# A minibinder against a Solanum Ty3 capsid-like protein

The surface covered by this binder is made of two helical segments and their adjoining loops, with basic, polar and hydrophobic side chains lying close together. It belongs to a Ty3 transposon capsid-like protein domain-containing protein from Solanum, and the sequence shown may be a single domain. All structures and binding effects described here come from prediction rather than measurement.

Target sequence: MLSQAVTNYVGQQRGARQEGADTSRIREFLRMNPPSFTGSSTTEDPENFIEELKKVFDVMHVADTERVELAAYQLKNIARTWFDQWKGGSAEDAPPASWACFEEAFLGHFFP

Starting minibinder, 79 residues: SLSPKQIYNRADNFITLLEREREASLEKVEEDEDASEEDIDFAKRVIRMIENGKSRDELMKFLQKNADKMLKVFDIILA

Backbone model:
Amino acid sequence: MLSQAVTNYVGQQRGARQEGADTSRIREFLRMNPPSFTGSSTTEDPENFIEELKKVFDVMHVADTERVELAAYQLKNIARTWFDQWKGGSAEDAPPASWACFEEAFLGHFFP
Amino acid sequence: SLSPKQIYNRADNFITLLEREREASLEKVEEDEDASEEDIDFAKRVIRMIENGKSRDELMKFLQKNADKMLKVFDIILA
């Protein structure tokens, strides 16, 4: 009984309805007019995309564990397909990717 | 005034928000004292386009064609 109640509460924090809290951060994030990145355009600068997002995250005080999730919303087209494949290669129980890990992978792929 | 590129980025972020929070976003527009009935109808129309499975390209074209209204409604939602 108690463990199920505690598990349901913790599960809501980790999984299902965390969108409410994440929603609060997404609105704050979008107020900053963050850039998006498609991977489709020769005029896109992957380093500038990363730099601009880091500035936004620093101003918002976004924790490292939340940065990759917010950045993912700004990945479109080819970049979104790459992100889904990159993340899908991780074990399901693996910890969330760090920003440093994401940045290295992203720039390694889009900035030859 | 905003450049075409800046309008594109705002429209893209507007779609991103509505894909995540269309019910809460509509509520914010409906409850806002400065929102007109036209603003509410615009938000409802975009939400319906998303719910009917319109492509992101089609949504982007619609929002860019209606940039002034989109910017107003988005500011209300983000307030």

One target helix presents T23, I26, R27, L30 and R31, followed by a loop running through N33, P34, P35 and S36. Target Y73, Q74 and K76 complete the patch. The binder lays helix 1 across this surface, with further contacts from helices 2, 4 and 5. Each candidate is made from the incumbent, the best design so far, and compared with it.

## Helix 1 and the approach to target R27

The first candidate combines N to D at position 13, E to D at position 21 and K to S at position 28. Predicted outcome: a loss of affinity. Binder N13 hydrogen-bonds to target Q74 and the P34 backbone, whereas aspartate, lacking the amide donor, pairs with target K76 in a shifted pose. The shorter D21 also gives up a salt bridge to target R27. New bonds, including one from binder S28 to that arginine, apparently fail to compensate, and the starting design remains the incumbent.

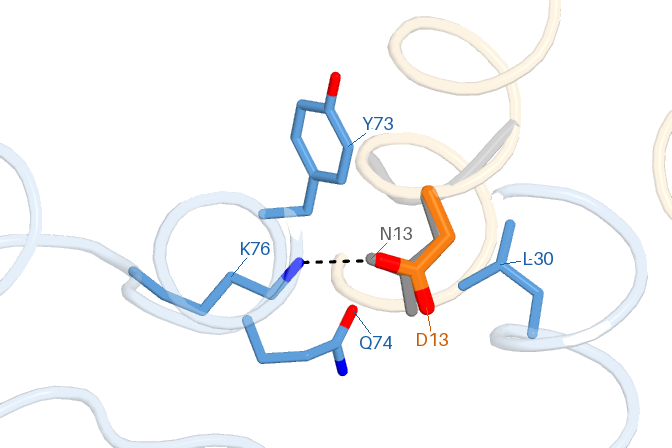
N to D at position 13 near target L30, Q74 and K76, with the old binder overlaid on the new pose; old side chains are gray, new ones orange and target residues blue. Only one of the repeated predictions is pictured each time, with dashes for its possible hydrogen bonds; some don't hold up in repeat predictions, and the text doesn't count them.

Predicted affinity for the candidate with K to R at position 28 and A to Q at position 79 goes up. Binder R28 lies against target R27 as the lysine did, despite their like charges; guanidinium groups can stack, which may make this tolerable. Binder Q79 adds a backbone hydrogen bond to the same arginine, while E21 loses its salt bridge. Neither substitution can be credited alone, and both are carried forward.

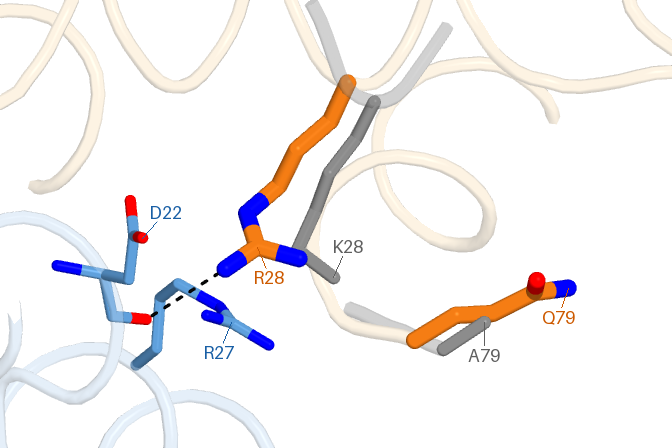
K to R at position 28 and A to Q at position 79, with target D22 and R27.

Introduced together, R to A at position 20, E to L at position 21 and V to A at position 73 give an improved predicted affinity. Binder R20 bonds to and rests on target Y73, which alanine only grazes. Binder L21 trades the glutamate's contacts with target S24 and I26 for packing against T23 and R27, and position 73 has no steady contact either way. The pose shifts, costing the Q79 bond, but leucine plausibly suits the nonpolar parts of its new neighbours. This candidate becomes the incumbent.

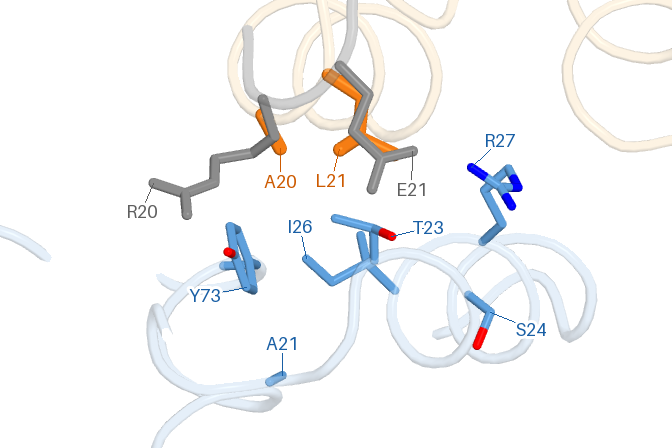
E to L at position 21 and R to A at position 20, with target T23, I26, R27 and Y73.

## The surface around target L30

Once R to Y at position 10 and L to F at position 78 are adopted, the binder is predicted to hold the target far more loosely. No reliable pose emerges. In the incumbent, binder R10 hydrogen-bonds to target N33, and L78 nestles against target R27 and R31. Rigid rings may fit these sites poorly, though either substitution could be responsible.

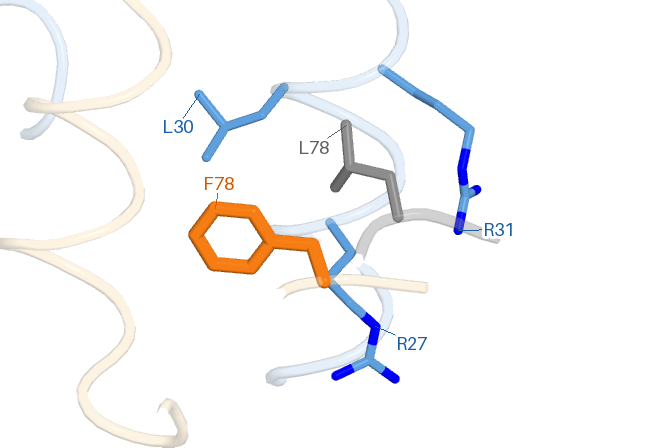
L to F at position 78, overlaid on the earlier pose beside target R27, L30 and R31.

The next candidate carries T to I at position 16 and A to S at position 20. Predicted outcome: a large loss of affinity. Binder T16 both packs against target L30 and Y73 and hydrogen-bonds to K76. Isoleucine keeps the packing but has no hydroxyl for the bond. Binder S20 makes little contact with target Y73, and L21 loses its hold on target R27. The missing hydroxyl is a plausible cause, but is not isolated.

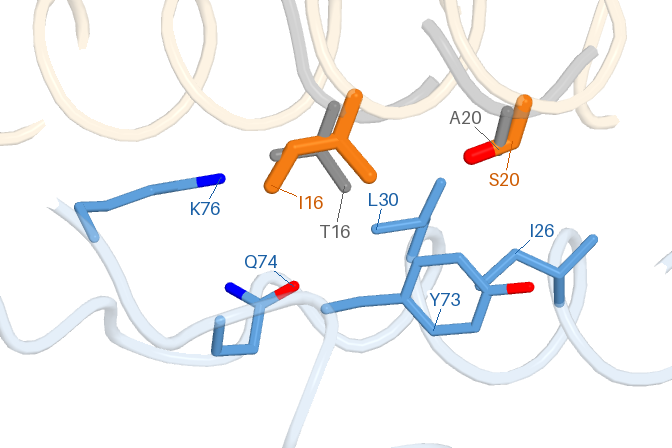
T to I at position 16 and A to S at position 20, with target L30, Y73 and K76.

With R to L at position 56 and L to A at position 78, predicted affinity goes down sharply. The complex cannot be modelled with confidence. Binder R56 normally lies along target K76, and alanine at 78 removes most of the side chain that meets target R27 and R31. Shortening both probably leaves too little surface in contact. The incumbent stands.

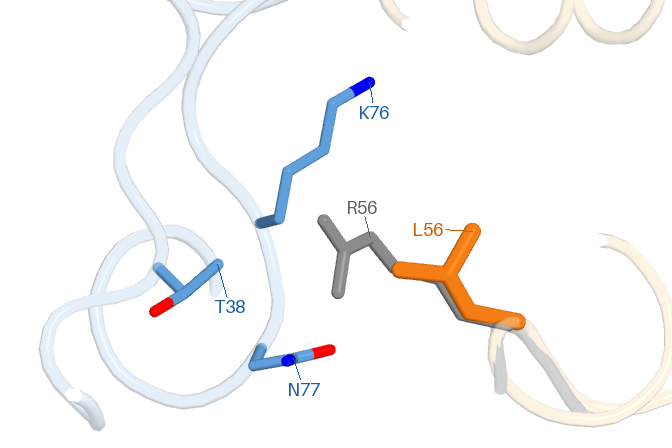
R to L at position 56, overlaid on the earlier pose near target T38, K76 and N77.

Placed in the binder, T to N at position 16 and R to M at position 28 severely compromise the predicted affinity. Again the pose is uncertain. Asparagine can hydrogen-bond but lacks threonine's methyl group, so it may sit less well on target L30 and Y73. Methionine also removes the guanidinium beside target R27, leaving two possible causes.

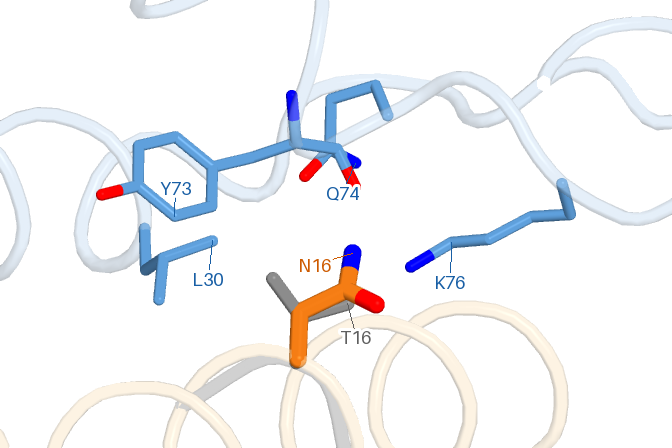
T to N at position 16, overlaid on the earlier pose among target L30, Y73, Q74 and K76.

## The contacts surrounding target R27

When the binder takes R to E at position 10 and R to M at position 28, its modelled binding is much looser. Binder E10 loses the hydrogen bond to target N33 and scarcely reaches it. M28 still packs on target R27, and in the shifted pose the backbone of binder I77 and Q79 bonds to that arginine. Removing a like-charge pair is evidently no guarantee of a gain, and the candidate is set aside.

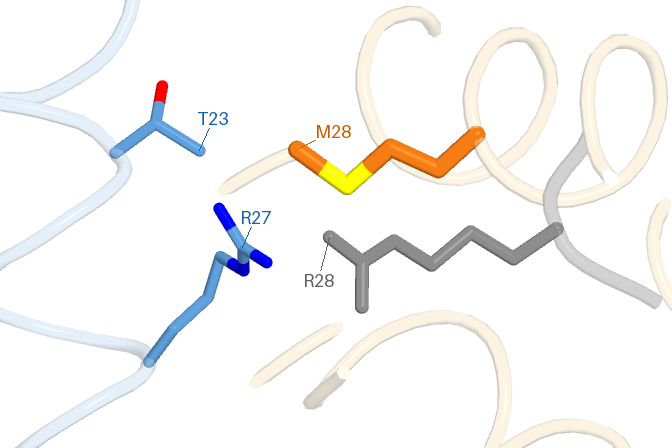
R to M at position 28, with target T23 and R27.

Another candidate pairs L to E at position 17 with R to W at position 28. Predicted outcome: a steep loss of affinity. Binder E17 still touches target L30, but places a carboxylate where two leucines met, probably at a cost in desolvation. Binder W28 spreads over target T23 and R27, while the pose moves and L21 loses contact with that arginine.

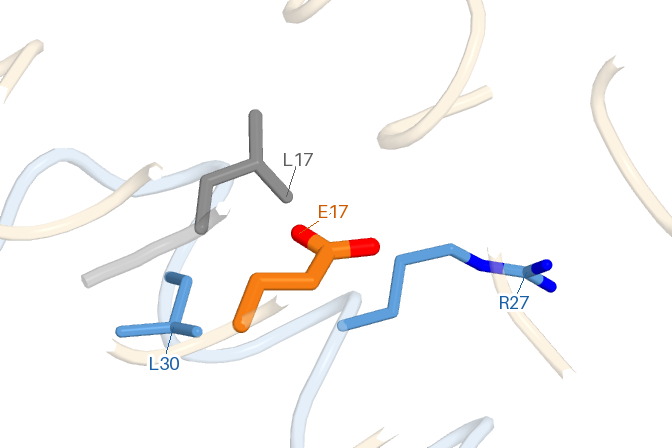
L to E at position 17, with target R27 and L30.

Predicted affinity for the candidate with I to R at position 77 and L to Y at position 78 falls a long way. Position 77 only brushes target R27 in either form. Binder Y78 abandons the leucine's contacts with target R27 and R31 and makes a backbone hydrogen bond to T23. In the rearranged complex, binder F74 moves onto target L30 and R31, while L21 and R28 leave R27. As with phenylalanine, a ring at 78 may be hard to accommodate.

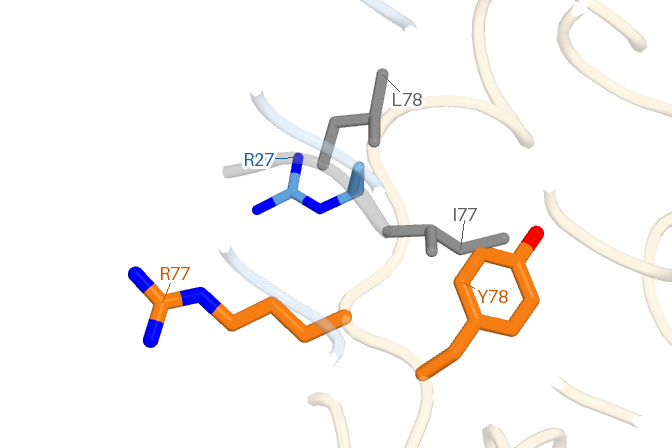
L to Y at position 78 and I to R at position 77 near target R27, with the old binder overlaid on the new pose.

Together, D to S at position 12 and A to E at position 24 give a computed affinity that is improved. Binder S12 keeps the hydrogen bond to target S36 without carrying a charge. E24 reaches from a previously unengaged position to form a salt bridge with target R27, and the backbone at binder L78 and Q79 also bonds to this arginine. Fuller engagement of the arginine may explain the gain, although serine could contribute. Both substitutions enter the incumbent.

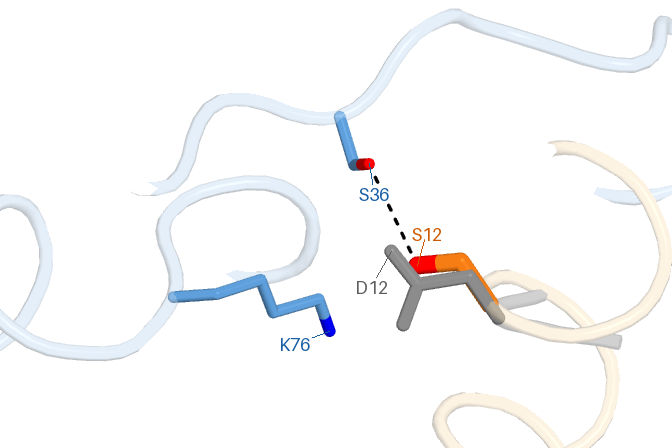
D to S at position 12, with target S36 and K76.

## The target loops and the edges of the patch

Once N to A at position 13 and Q to M at position 79 are in place, the binder is expected to bind far more loosely. There is no dependable pose to inspect. Alanine cannot reproduce the bonds from binder N13 to target Q74 and the P34 backbone. Because binder Q79 bonds through its backbone, which methionine retains, the lost amide at 13 is the likelier cause.

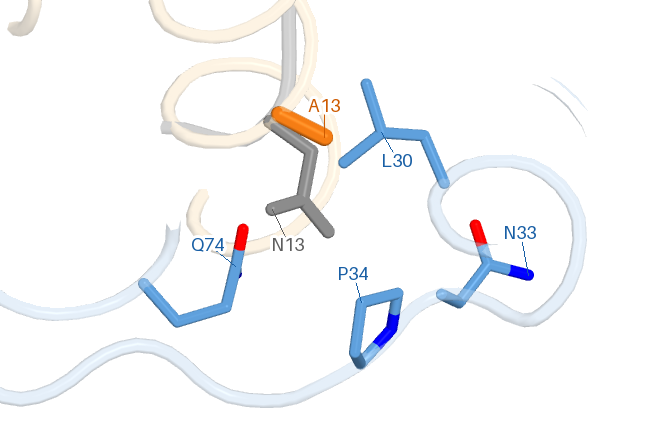
N to A at position 13, overlaid on the earlier pose near target L30, P34 and Q74.

A further candidate has N to L at position 9 and R to E at position 28. Predicted outcome: reduced affinity. Binder L9 exchanges hydrogen bonds to the backbone of target N33 and P34 for packing on P34 and P35. Binder E28, despite its complementary charge, finds no steady contact with target R27. The binder's S12 hydrogen bond and E24 salt bridge also disappear, so the incumbent is retained.

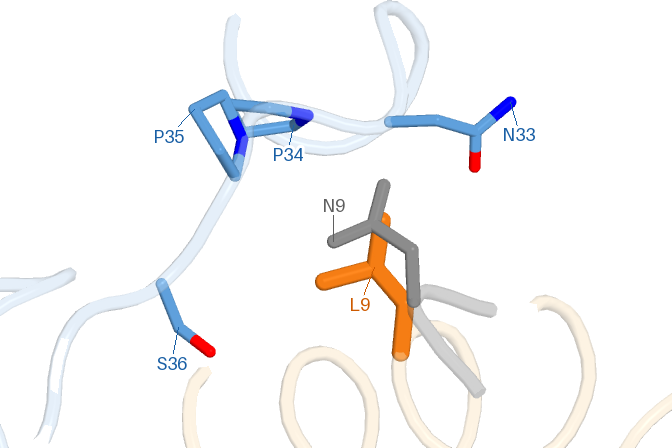
N to L at position 9, beside target N33, P34, P35 and S36.

For T to E at position 16 with E to Y at position 24, predicted affinity drops heavily. No trustworthy pose results. Glutamate at 16 might pair with target K76, but would also bring charge against L30 and Y73. Tyrosine at 24 cannot form the salt bridge to target R27. Either change could account for the decline.

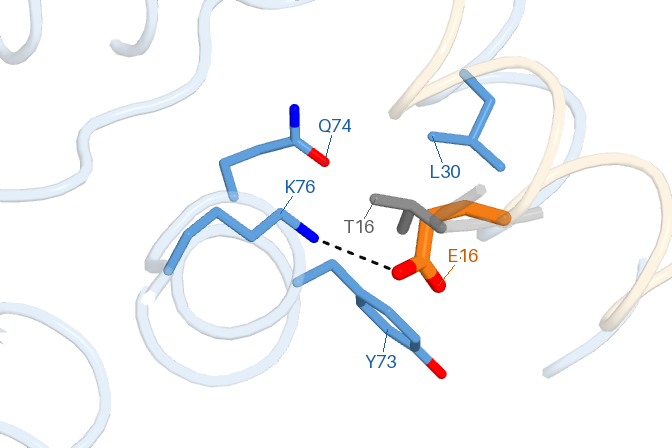
T to E at position 16, with target L30, Y73, Q74 and K76.

Introducing L to M at position 21 and R to Y at position 28 leaves the predicted affinity roughly conserved. Binder M21 covers target T23 and R27 as leucine does, and Y28 both packs on and hydrogen-bonds to R27. Binder E24 swaps its salt bridge for a hydrogen bond to target T23, suggesting that the bridge is replaceable. With no clear gain, the incumbent stays.

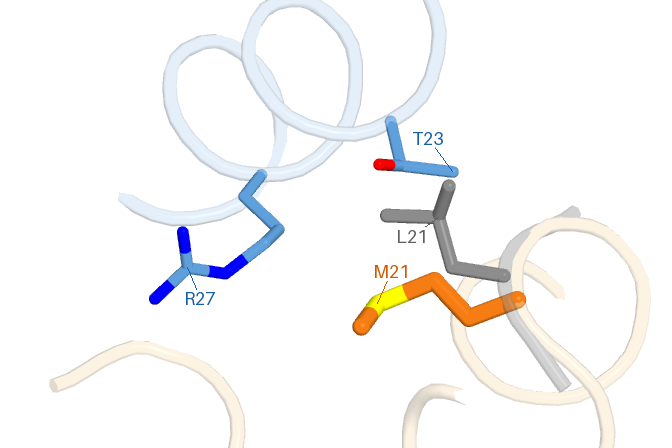
L to M at position 21 beside target T23 and R27, with the old binder overlaid on the new pose.

With R to Q at position 28 and R to D at position 56, the binder is modelled to bind more loosely. Binder Q28 hydrogen-bonds to target R27 but no longer packs against it. D56 forms no salt bridge with target K76 and only skims N77, perhaps because it is too short. The backbone bonds from binder L78 and Q79 to target R27 are lost too, as is the bond from N9 to target N33. Neither substitution is kept.

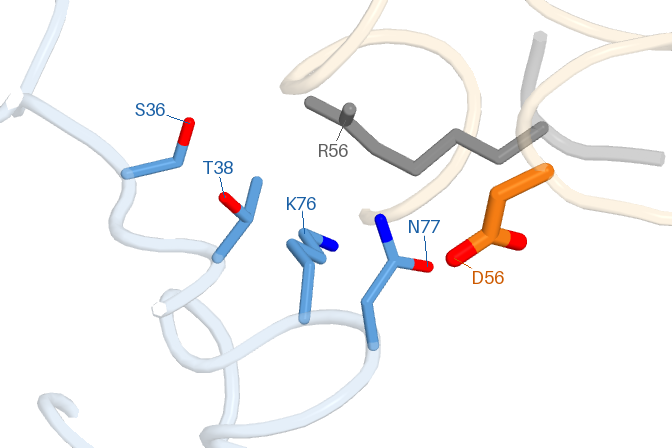
R to D at position 56, with target S36, T38, K76 and N77.

## The interface as a whole

The best design is the incumbent established by D to S at position 12 and A to E at position 24. It also carries A20, L21, R28, A73 and Q79. Its predicted affinity is far better than that of the starting design, and its interface is modelled with confidence.

Final sequence: SLSPKQIYNRASNFITLLEALREESLERVEEDEDASEEDIDFAKRVIRMIENGKSRDELMKFLQKNADKMLKAFDIILQ

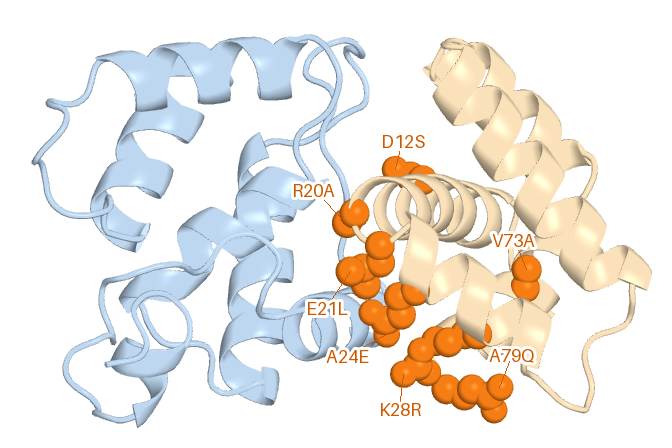
The final complex, with the target pale blue, the binder pale orange and side chains that differ from the start as orange spheres.

Since substitutions always arrive in groups, the preference at each position is an inference. Along binder helix 1, the predictions favor hydrogen-bonding side chains facing the target loop: asparagine at 9 and 13, arginine at 10 and serine at 12. Threonine at 16 offers both packing on target L30 and Y73 and a bond to K76. Leucine at 17 covers target L30, a small alanine at 20 meets Y73, and arginine at 56 lies along K76.

Around target R27, the predictions favor leucine or methionine at binder position 21, glutamate at 24 and leucine at 78, supported by backbone bonds from 78 and 79. Position 28 fares best with arginine or tyrosine, both of which offer a flat group with polar atoms. They disfavor rings or truncation at 78, loss of the amide at 13, replacement of threonine at 16 and charge at 17. Acids placed simply because a target base is nearby are also unreliable: glutamate at 24 reaches its partner, whereas the acids at 28 and 56 do not.